Side-chain swaps in a nanobody against a Thalassolituus HPt domain-containing protein

An isoleucine on one of the target's helices sat in the middle of the modelled binding site, surrounded by nanobody side chains, with a methionine and a short acidic stretch just after it. The target was an HPt domain-containing protein from Thalassolituus. All structures here were predicted, and the effect of each swap was judged by computation rather than measured.

Target sequence: MDALDIEAITTLREIMDDEFDDLIDIYIRDADERVLAIRALYESHDAATLRMTTHSFKGASSNVCALGLAKIAQSIENAAHSGQLDGLDASIELLETTYQEVRHDLLALHS

Starting nanobody: QVQLVESGGGLVQAGGSLRLSCAASGFTDSIYKMAWFRRAPGKEREFVAAIKVSNGSTYYADSVKGRFTISRDHAKNTVSLQMNSLRPEDTAVYYCAALGFVDDDGGSLRILLYWGQGTRVTVSA

The two are predicted to dock like this:
């Protein structure tokens, strides 16, 4: 699954018109902070806050048509919900790497 | 859930007019903008026009400005596309779309995009 659905985000841009750049700016500003927070919460084993932060990041990523990124966030949210944080290193790294790819692609669509 | 049903497609001669309608049903209070897109045979889908539900502001693709008018009948939750001065290159399947905002379970806002099934417009030379 591609991390960012280019056809879907292009359609969103066309409907949002002059509001699209603001949507992208708000997402990136908040997501930059949330991805850093997700890493820190994982390392401190704060499962409850990790679950909530990952849930919020999943929803925001879905809104910008980054469904592959949202799927990664869903898996981390599920682990946090169960309290089973062992072995998530790879998932956290994948989230971070995939977010940077999505971030780059979203900025390329930004006017 | 929002359901969109288009109507009004058909065959028309170049220079003629046609009016498309899109009826929205379901959770229509969540709708923020409505739009028309079109896809001609062998071509990519193309934006045509959009209207903001709250204030009625509109905008159009350059290819249809001055010829097409999008409007909304608030009482019937219907959006229309009046197409005048039609040209053969306007031949396409026309799709209604609605952009909405809904709360998800966690109190976050979700953006949802709904599509109709499309209505075919053929403009003969």
């Amino acid at each position: 699954m591609d991390a960012l659905d280019i056809e879907a985000i292009t359609t969103l841009r066309e409907i949002m018109d002059d509001e699209f750049d603001d949507l992208i700016d708000i997402y990136i500003r908040d997501a930059d902070e949330r991805v850093l927070a997700i890493r820190a919460l994982y390392e401190s084993h704060d499962a409850a806050t990790l679950r909530m932060t990952t849930h919020s990041f999943k929803g925001a990523s879905s809104n910008v048509c980054a469904l592959g990124l949202a799927k990664i966030a869903q898996s981390i949210e599920n682990a946090a919900h169960s309290g089973q944080l062992d072995g998530l290193d790879a998932s956290i790294e994948l989230l971070e790497t995939t977010y940077q790819e999505v971030r780059h692609d979203l900025l390329a669509l930004h006017s | 859930q929002v359901q969109l049903v288009e109507s009004g497609g058909g065959l028309v001669q170049a220079g003629g007019s046609l009016r498309l309608s899109c009826a929205a049903s379901g959770f229509t209070d969540s709708i923020y903008k409505m739009a028309w897109f079109r896809r001609a045979p062998g071509k990519e889908r193309e934006f045509v026009a959009a209207i903001k539900v709250s204030n009625g502001s509109t905008y159009y693709a350059d290819s249809v400005k001055g010829r097409f008018t999008i409007s909304r009948d608030h009482a019937k939750n219907t959006v229309s596309l009046q197409m005048n001065s039609l040209r053969p290159e306007d031949t396409a399947v026309y799709y209604c779309a609605a952009l909405g905002f809904v709360d998800d379970d966690g109190g976050s806002l979700r953006i949802l995009l709904y599509w109709g099934q499309g209505t075919r417009v053929t403009v003969s030379a």

Residues are numbered sequentially along each chain, not by an antibody scheme. In the starting model, the binder's K33, A35, F37 and L99 enclosed that isoleucine, I15, while its Y32, K33 and K52 converged on target E19. Framework side chains met target E7, T11 and E14, and CDR3 reached across to target L23 and N63. Each round changed the working design, meaning the best nanobody up to that point.

Round 1 made the swap I111H in CDR3, and the variant ranked far worse. The isoleucine had rested against target L23 and N63, with its backbone hydrogen-bonded to N63. With histidine the complex could not be modelled reliably, so new contacts could not be assigned. A polar ring was probably a poor substitute for an aliphatic side chain next to a leucine.

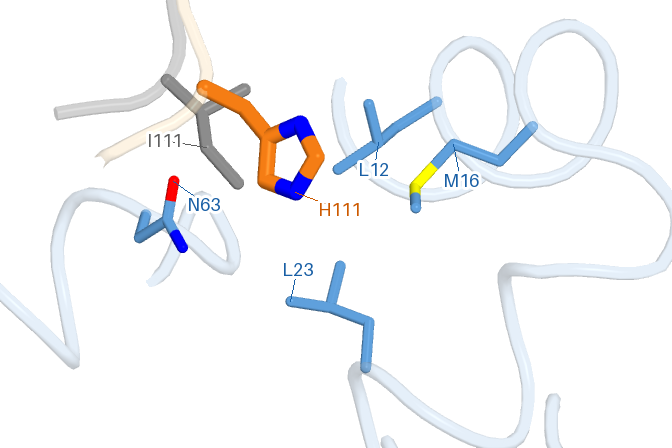
I111H beside target L12, M16, L23 and N63, with the old side chain in gray, the new one in orange and target residues in blue. Dashes in these pictures mark polar contacts in a single prediction; the text follows the consensus of the predictions, so the two can differ.

In round 2, L109S in CDR3 left the prediction about where it was. Leucine and serine both hydrogen-bonded to target N63 through the backbone, which may be why the side chain mattered little. The starting sequence remained the working design.

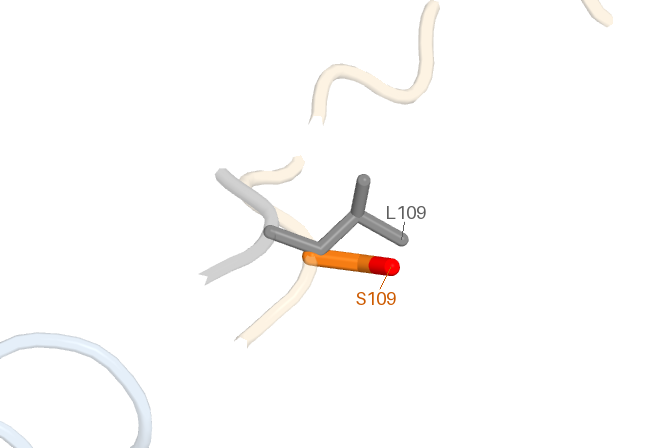
L109S, with no target residue near enough to be drawn.

Round 3 tried G106D, also in CDR3, and it was predicted to stabilize the complex. Glycine had only grazed target H55, whereas aspartate lay against it and formed a hydrogen bond to target S56. A short polar side chain seemed to suit this polar patch of helix, which glycine had little means of reaching. D106 was carried forward.

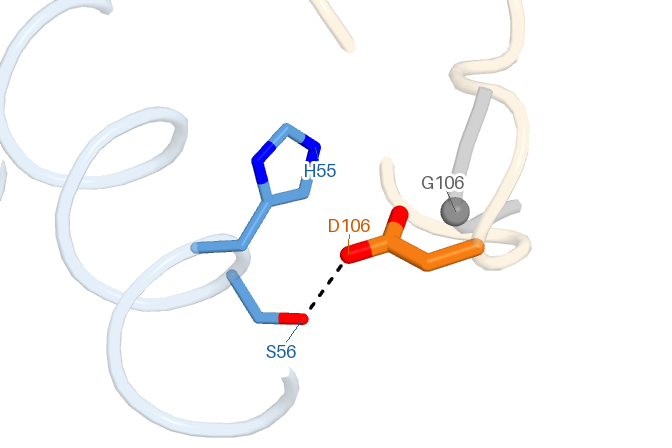
G106D with target H55 and S56, the old binder laid onto the new pose.

Round 4 changed the neighboring CDR3 residue with D105N, which made no appreciable difference to the ranking. Neither the acid nor the amide held a consistent contact with the target in these models, and the swap was not kept.

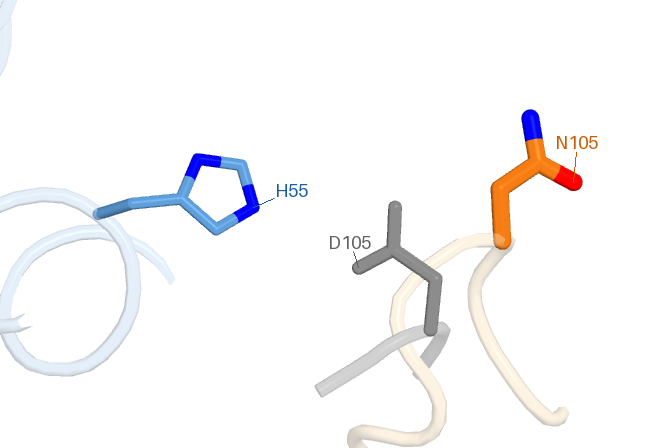
D105N with target H55.

L113V, in round 5, came out about level in the prediction. This CDR3 leucine had leaned on target T11, while the shorter valine just brushed target I15. Elsewhere, binder K33 gained contact with target M16 and binder A35 lost contact with target I15. The gains and losses may have offset each other, and L113 stayed.

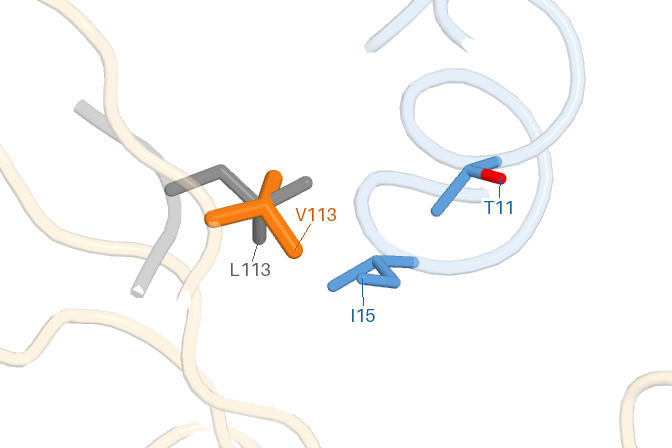
L113V with target T11 and I15.

Round 6 introduced Y32P in CDR1, and the modelled interface deteriorated. Tyrosine had both lain against target E19 and hydrogen-bonded to it, and proline made no lasting contact. Proline can also distort a loop, but the loss of the tyrosine's interactions was the simplest explanation.

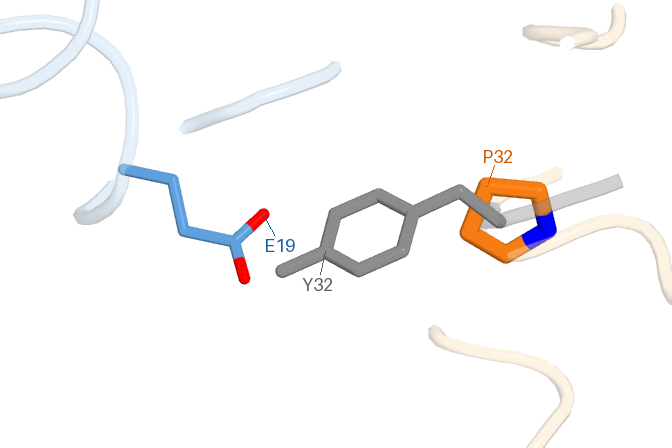
Y32P with target E19.

In round 7, Y59L in CDR2 ranked about the same as the working design. Leucine sat against target D17 as tyrosine had, suggesting that this contact did not require an aromatic ring. Tyrosine was retained.

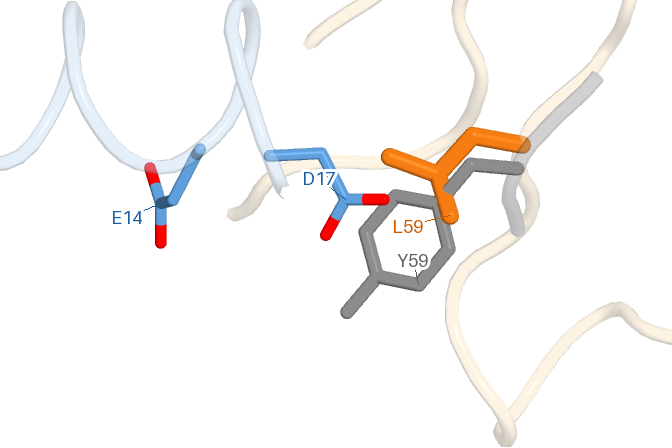
Y59L with target E14 and D17.

Round 8 tested K33I in CDR1, which was predicted to impair binding severely. Lysine had packed against target I15, donated hydrogen bonds to the backbone of I15 and M16, and formed a salt bridge with E19. Carbonyls at the end of a helix and a nearby carboxylate make a natural site for a positive charge. The variant gave no trustworthy pose, plausibly because an isoleucine side chain can supply none of those polar interactions.

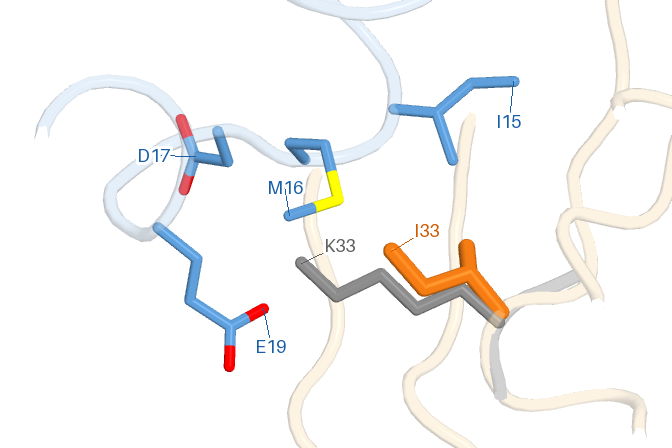
K33I with target I15, M16, D17 and E19, the variant laid onto the earlier design's pose.

Round 9 returned to CDR2 with Y59I, and predicted binding was essentially unchanged. Isoleucine preserved the contact with target D17, as leucine had. A hydrogen bond also appeared between binder D105 and target H55 without evident benefit, and the swap was set aside.

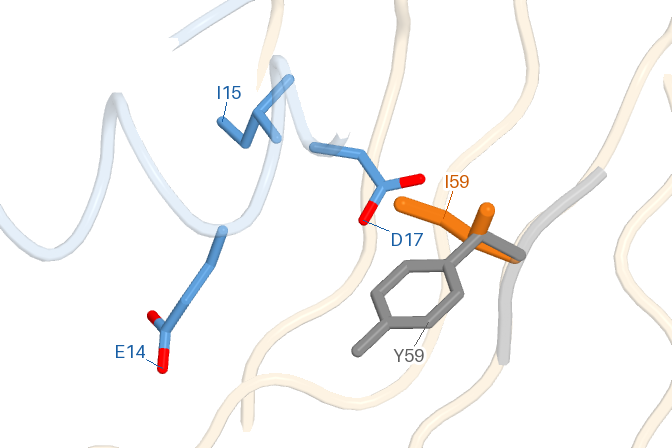
Y59I with target E14, I15 and D17.

With L99V in CDR3, round 10 came out ahead in the prediction. Leucine had touched target L12, I15 and M16. Valine kept L12 and I15 but gave up M16, which now met binder Y32 and K33. The smaller hydrophobic side chain may have left room for CDR1 to settle against the methionine. V99 joined D106 in the working design.

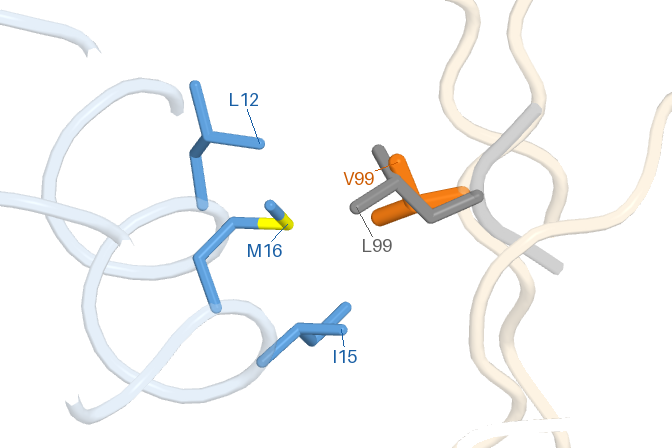
L99V with target L12, I15 and M16.

Round 11 made the CDR1 swap Y32A, which was predicted to destabilize the complex. By then the tyrosine lay against target M16 as well as E19 and still hydrogen-bonded to the glutamate, and alanine maintained none of this. Since alanine is much easier on a backbone than proline, the two results together pointed to the value of the tyrosine side chain itself.

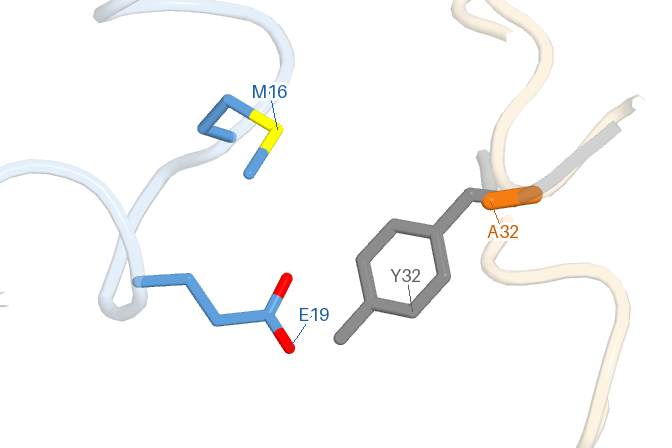
Y32A with target M16 and E19.

In round 12, I111F in CDR3 fell far behind in the prediction. Phenylalanine kept the contacts with target L23 and N63, including the backbone hydrogen bond, and also reached target M16. Binder Y59 lost a hydrogen bond that it made at this stage to the backbone of target E14. These changes did not readily explain so large a drop, though the ring may have been too bulky for the space.

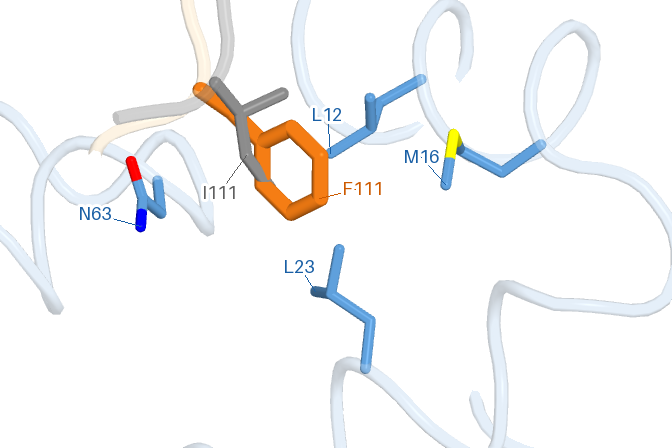
I111F with target L12, M16, L23 and N63.

Round 13 tried K33Y in CDR1, and it ranked worse. Tyrosine still covered target I15 and M16, but the bonds to their backbone were gone and the salt bridge to E19 became a hydrogen bond. Binder Y32 also lost its hold on target M16 and E19. A new salt bridge from binder K52 to target D18 apparently did not make up for putting a neutral ring where a flexible cation had been.

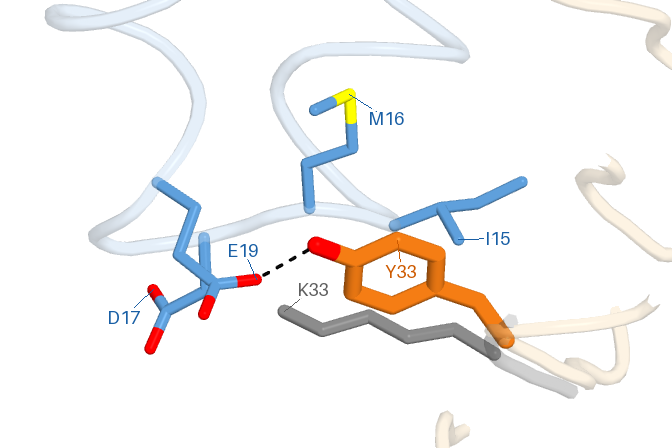
K33Y with target I15, M16, D17 and E19.

D29F, the CDR1 swap of round 14, was predicted to destabilize the complex greatly. Neither residue was in regular contact with the target, so the contacts offered no explanation. An indirect effect on the loop's shape was one possibility.

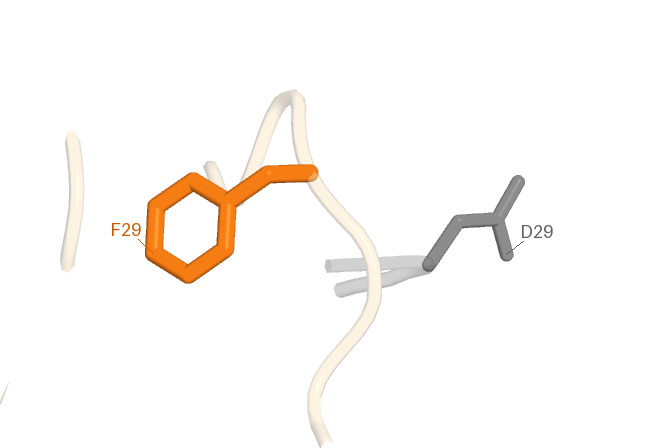
D29F, the old binder laid onto the new pose, with no target residue close enough to show.

Round 15 combined K52I in CDR2 with I111L in CDR3, and the modelled interface deteriorated sharply. Position 52 lost its salt bridge to target E19. Leucine at 111 kept the contacts with target N63 but lay against L12 instead of L23, and binder Y59 again lost its bond to the backbone of target E14. The missing charge, the altered branching or both could have been responsible, as neither swap was tried alone.

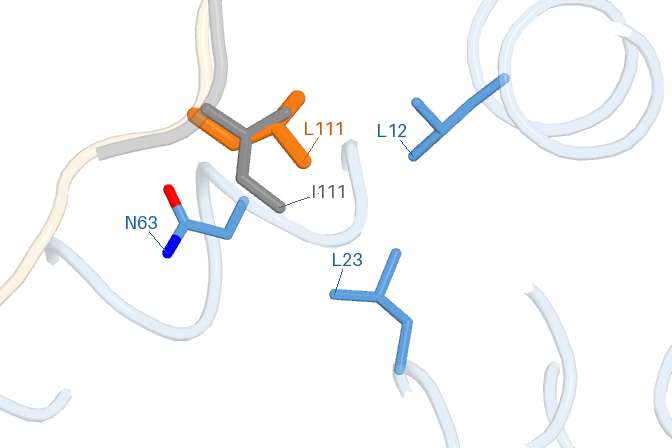
I111L with target L12, L23 and N63.

Round 16 paired K33R in CDR1 with G100A in CDR3, and together they were predicted to improve binding. Arginine preserved the lysine's interactions with target I15, M16 and E19 and added a salt bridge to D18, as its broad guanidinium group is well suited to do. Position 100 made no persistent target contact before or after, although alanine might have stiffened the loop. The gain could not be assigned to either swap alone, and both entered the working design.

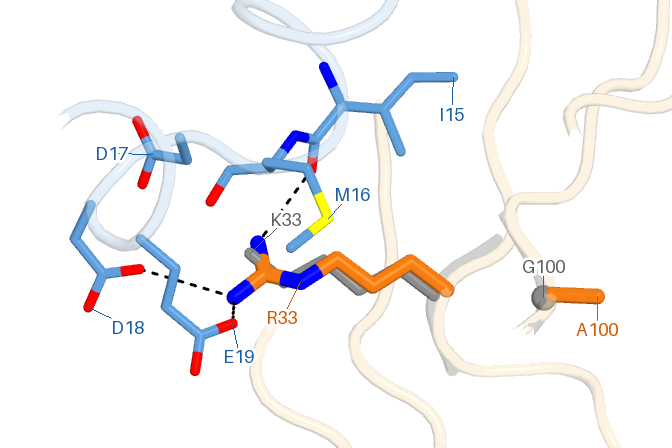
K33R and G100A with target I15, M16, D17, D18 and E19.

Round 17 brought D105N and L109I together in CDR3, and the ranking barely moved. Binder D105 had by then formed a hydrogen bond to target H55, which asparagine lost, while binder D106 switched from packing against H55 to hydrogen-bonding with it, perhaps in compensation. Isoleucine at 109 kept the backbone bond to target N63. Neither swap was adopted.

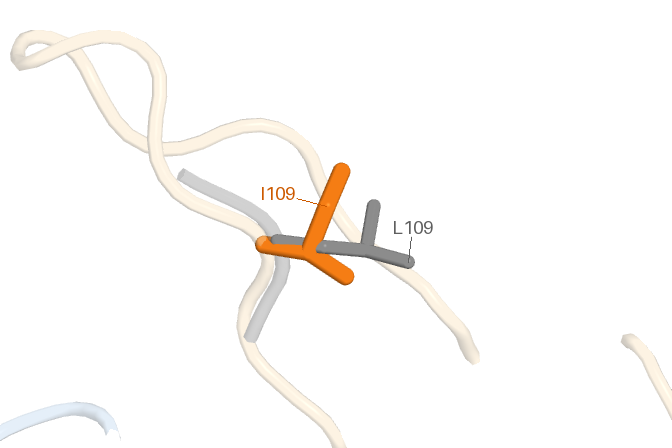
L109I, with no target residue within drawing range.

The best design overall was the one from round 16. It carried K33R, L99V, G100A and G106D, ranked far better than the starting nanobody, and had a confidently predicted interface.

Final nanobody: QVQLVESGGGLVQAGGSLRLSCAASGFTDSIYRMAWFRRAPGKEREFVAAIKVSNGSTYYADSVKGRFTISRDHAKNTVSLQMNSLRPEDTAVYYCAAVAFVDDDDGSLRILLYWGQGTRVTVSA

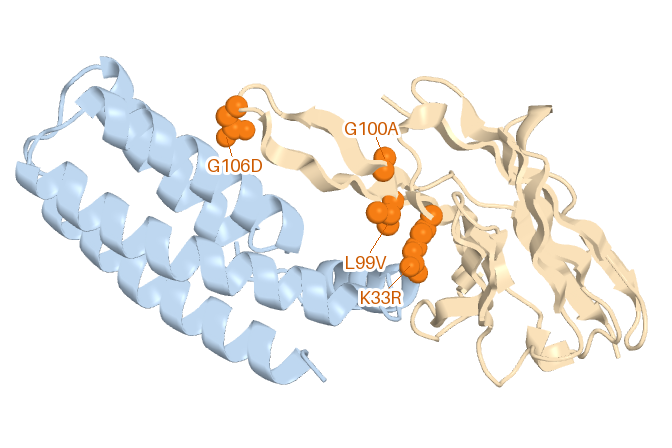
The whole final complex, with the target in pale blue, the binder in pale orange and the side chains that differ from the start as orange spheres.

The predictions favored a binder that met the end of the target's I15 helix and the acidic residues beyond it with a long, positively charged hydrogen-bond donor at position 33. Lysine served, and arginine together with A100 did best. They also favored tyrosine at 32, lying against target M16 and E19. Binder K52 supplied a further salt bridge to that glutamate, though its contribution was never isolated. The framework's A35, F37, R45, F47 and W115 lined the target helix from E7 to I15 and were not varied.

In CDR3, the predictions favored compact aliphatic side chains on the hydrophobic surface, with valine at 99 against target L12 and I15 and isoleucine at 111 against target L23 and N63. They preferred aspartate to glycine at 106, beside target H55. Binder positions 59, 105, 109 and 113 tolerated the swaps tried but gained nothing from them. The changes to avoid, by these predictions, were an uncharged residue at 33, loss of the tyrosine at 32, a ring at 111, the pairing of K52I with I111L, and phenylalanine at 29, even though that position made no consistent contact with the target.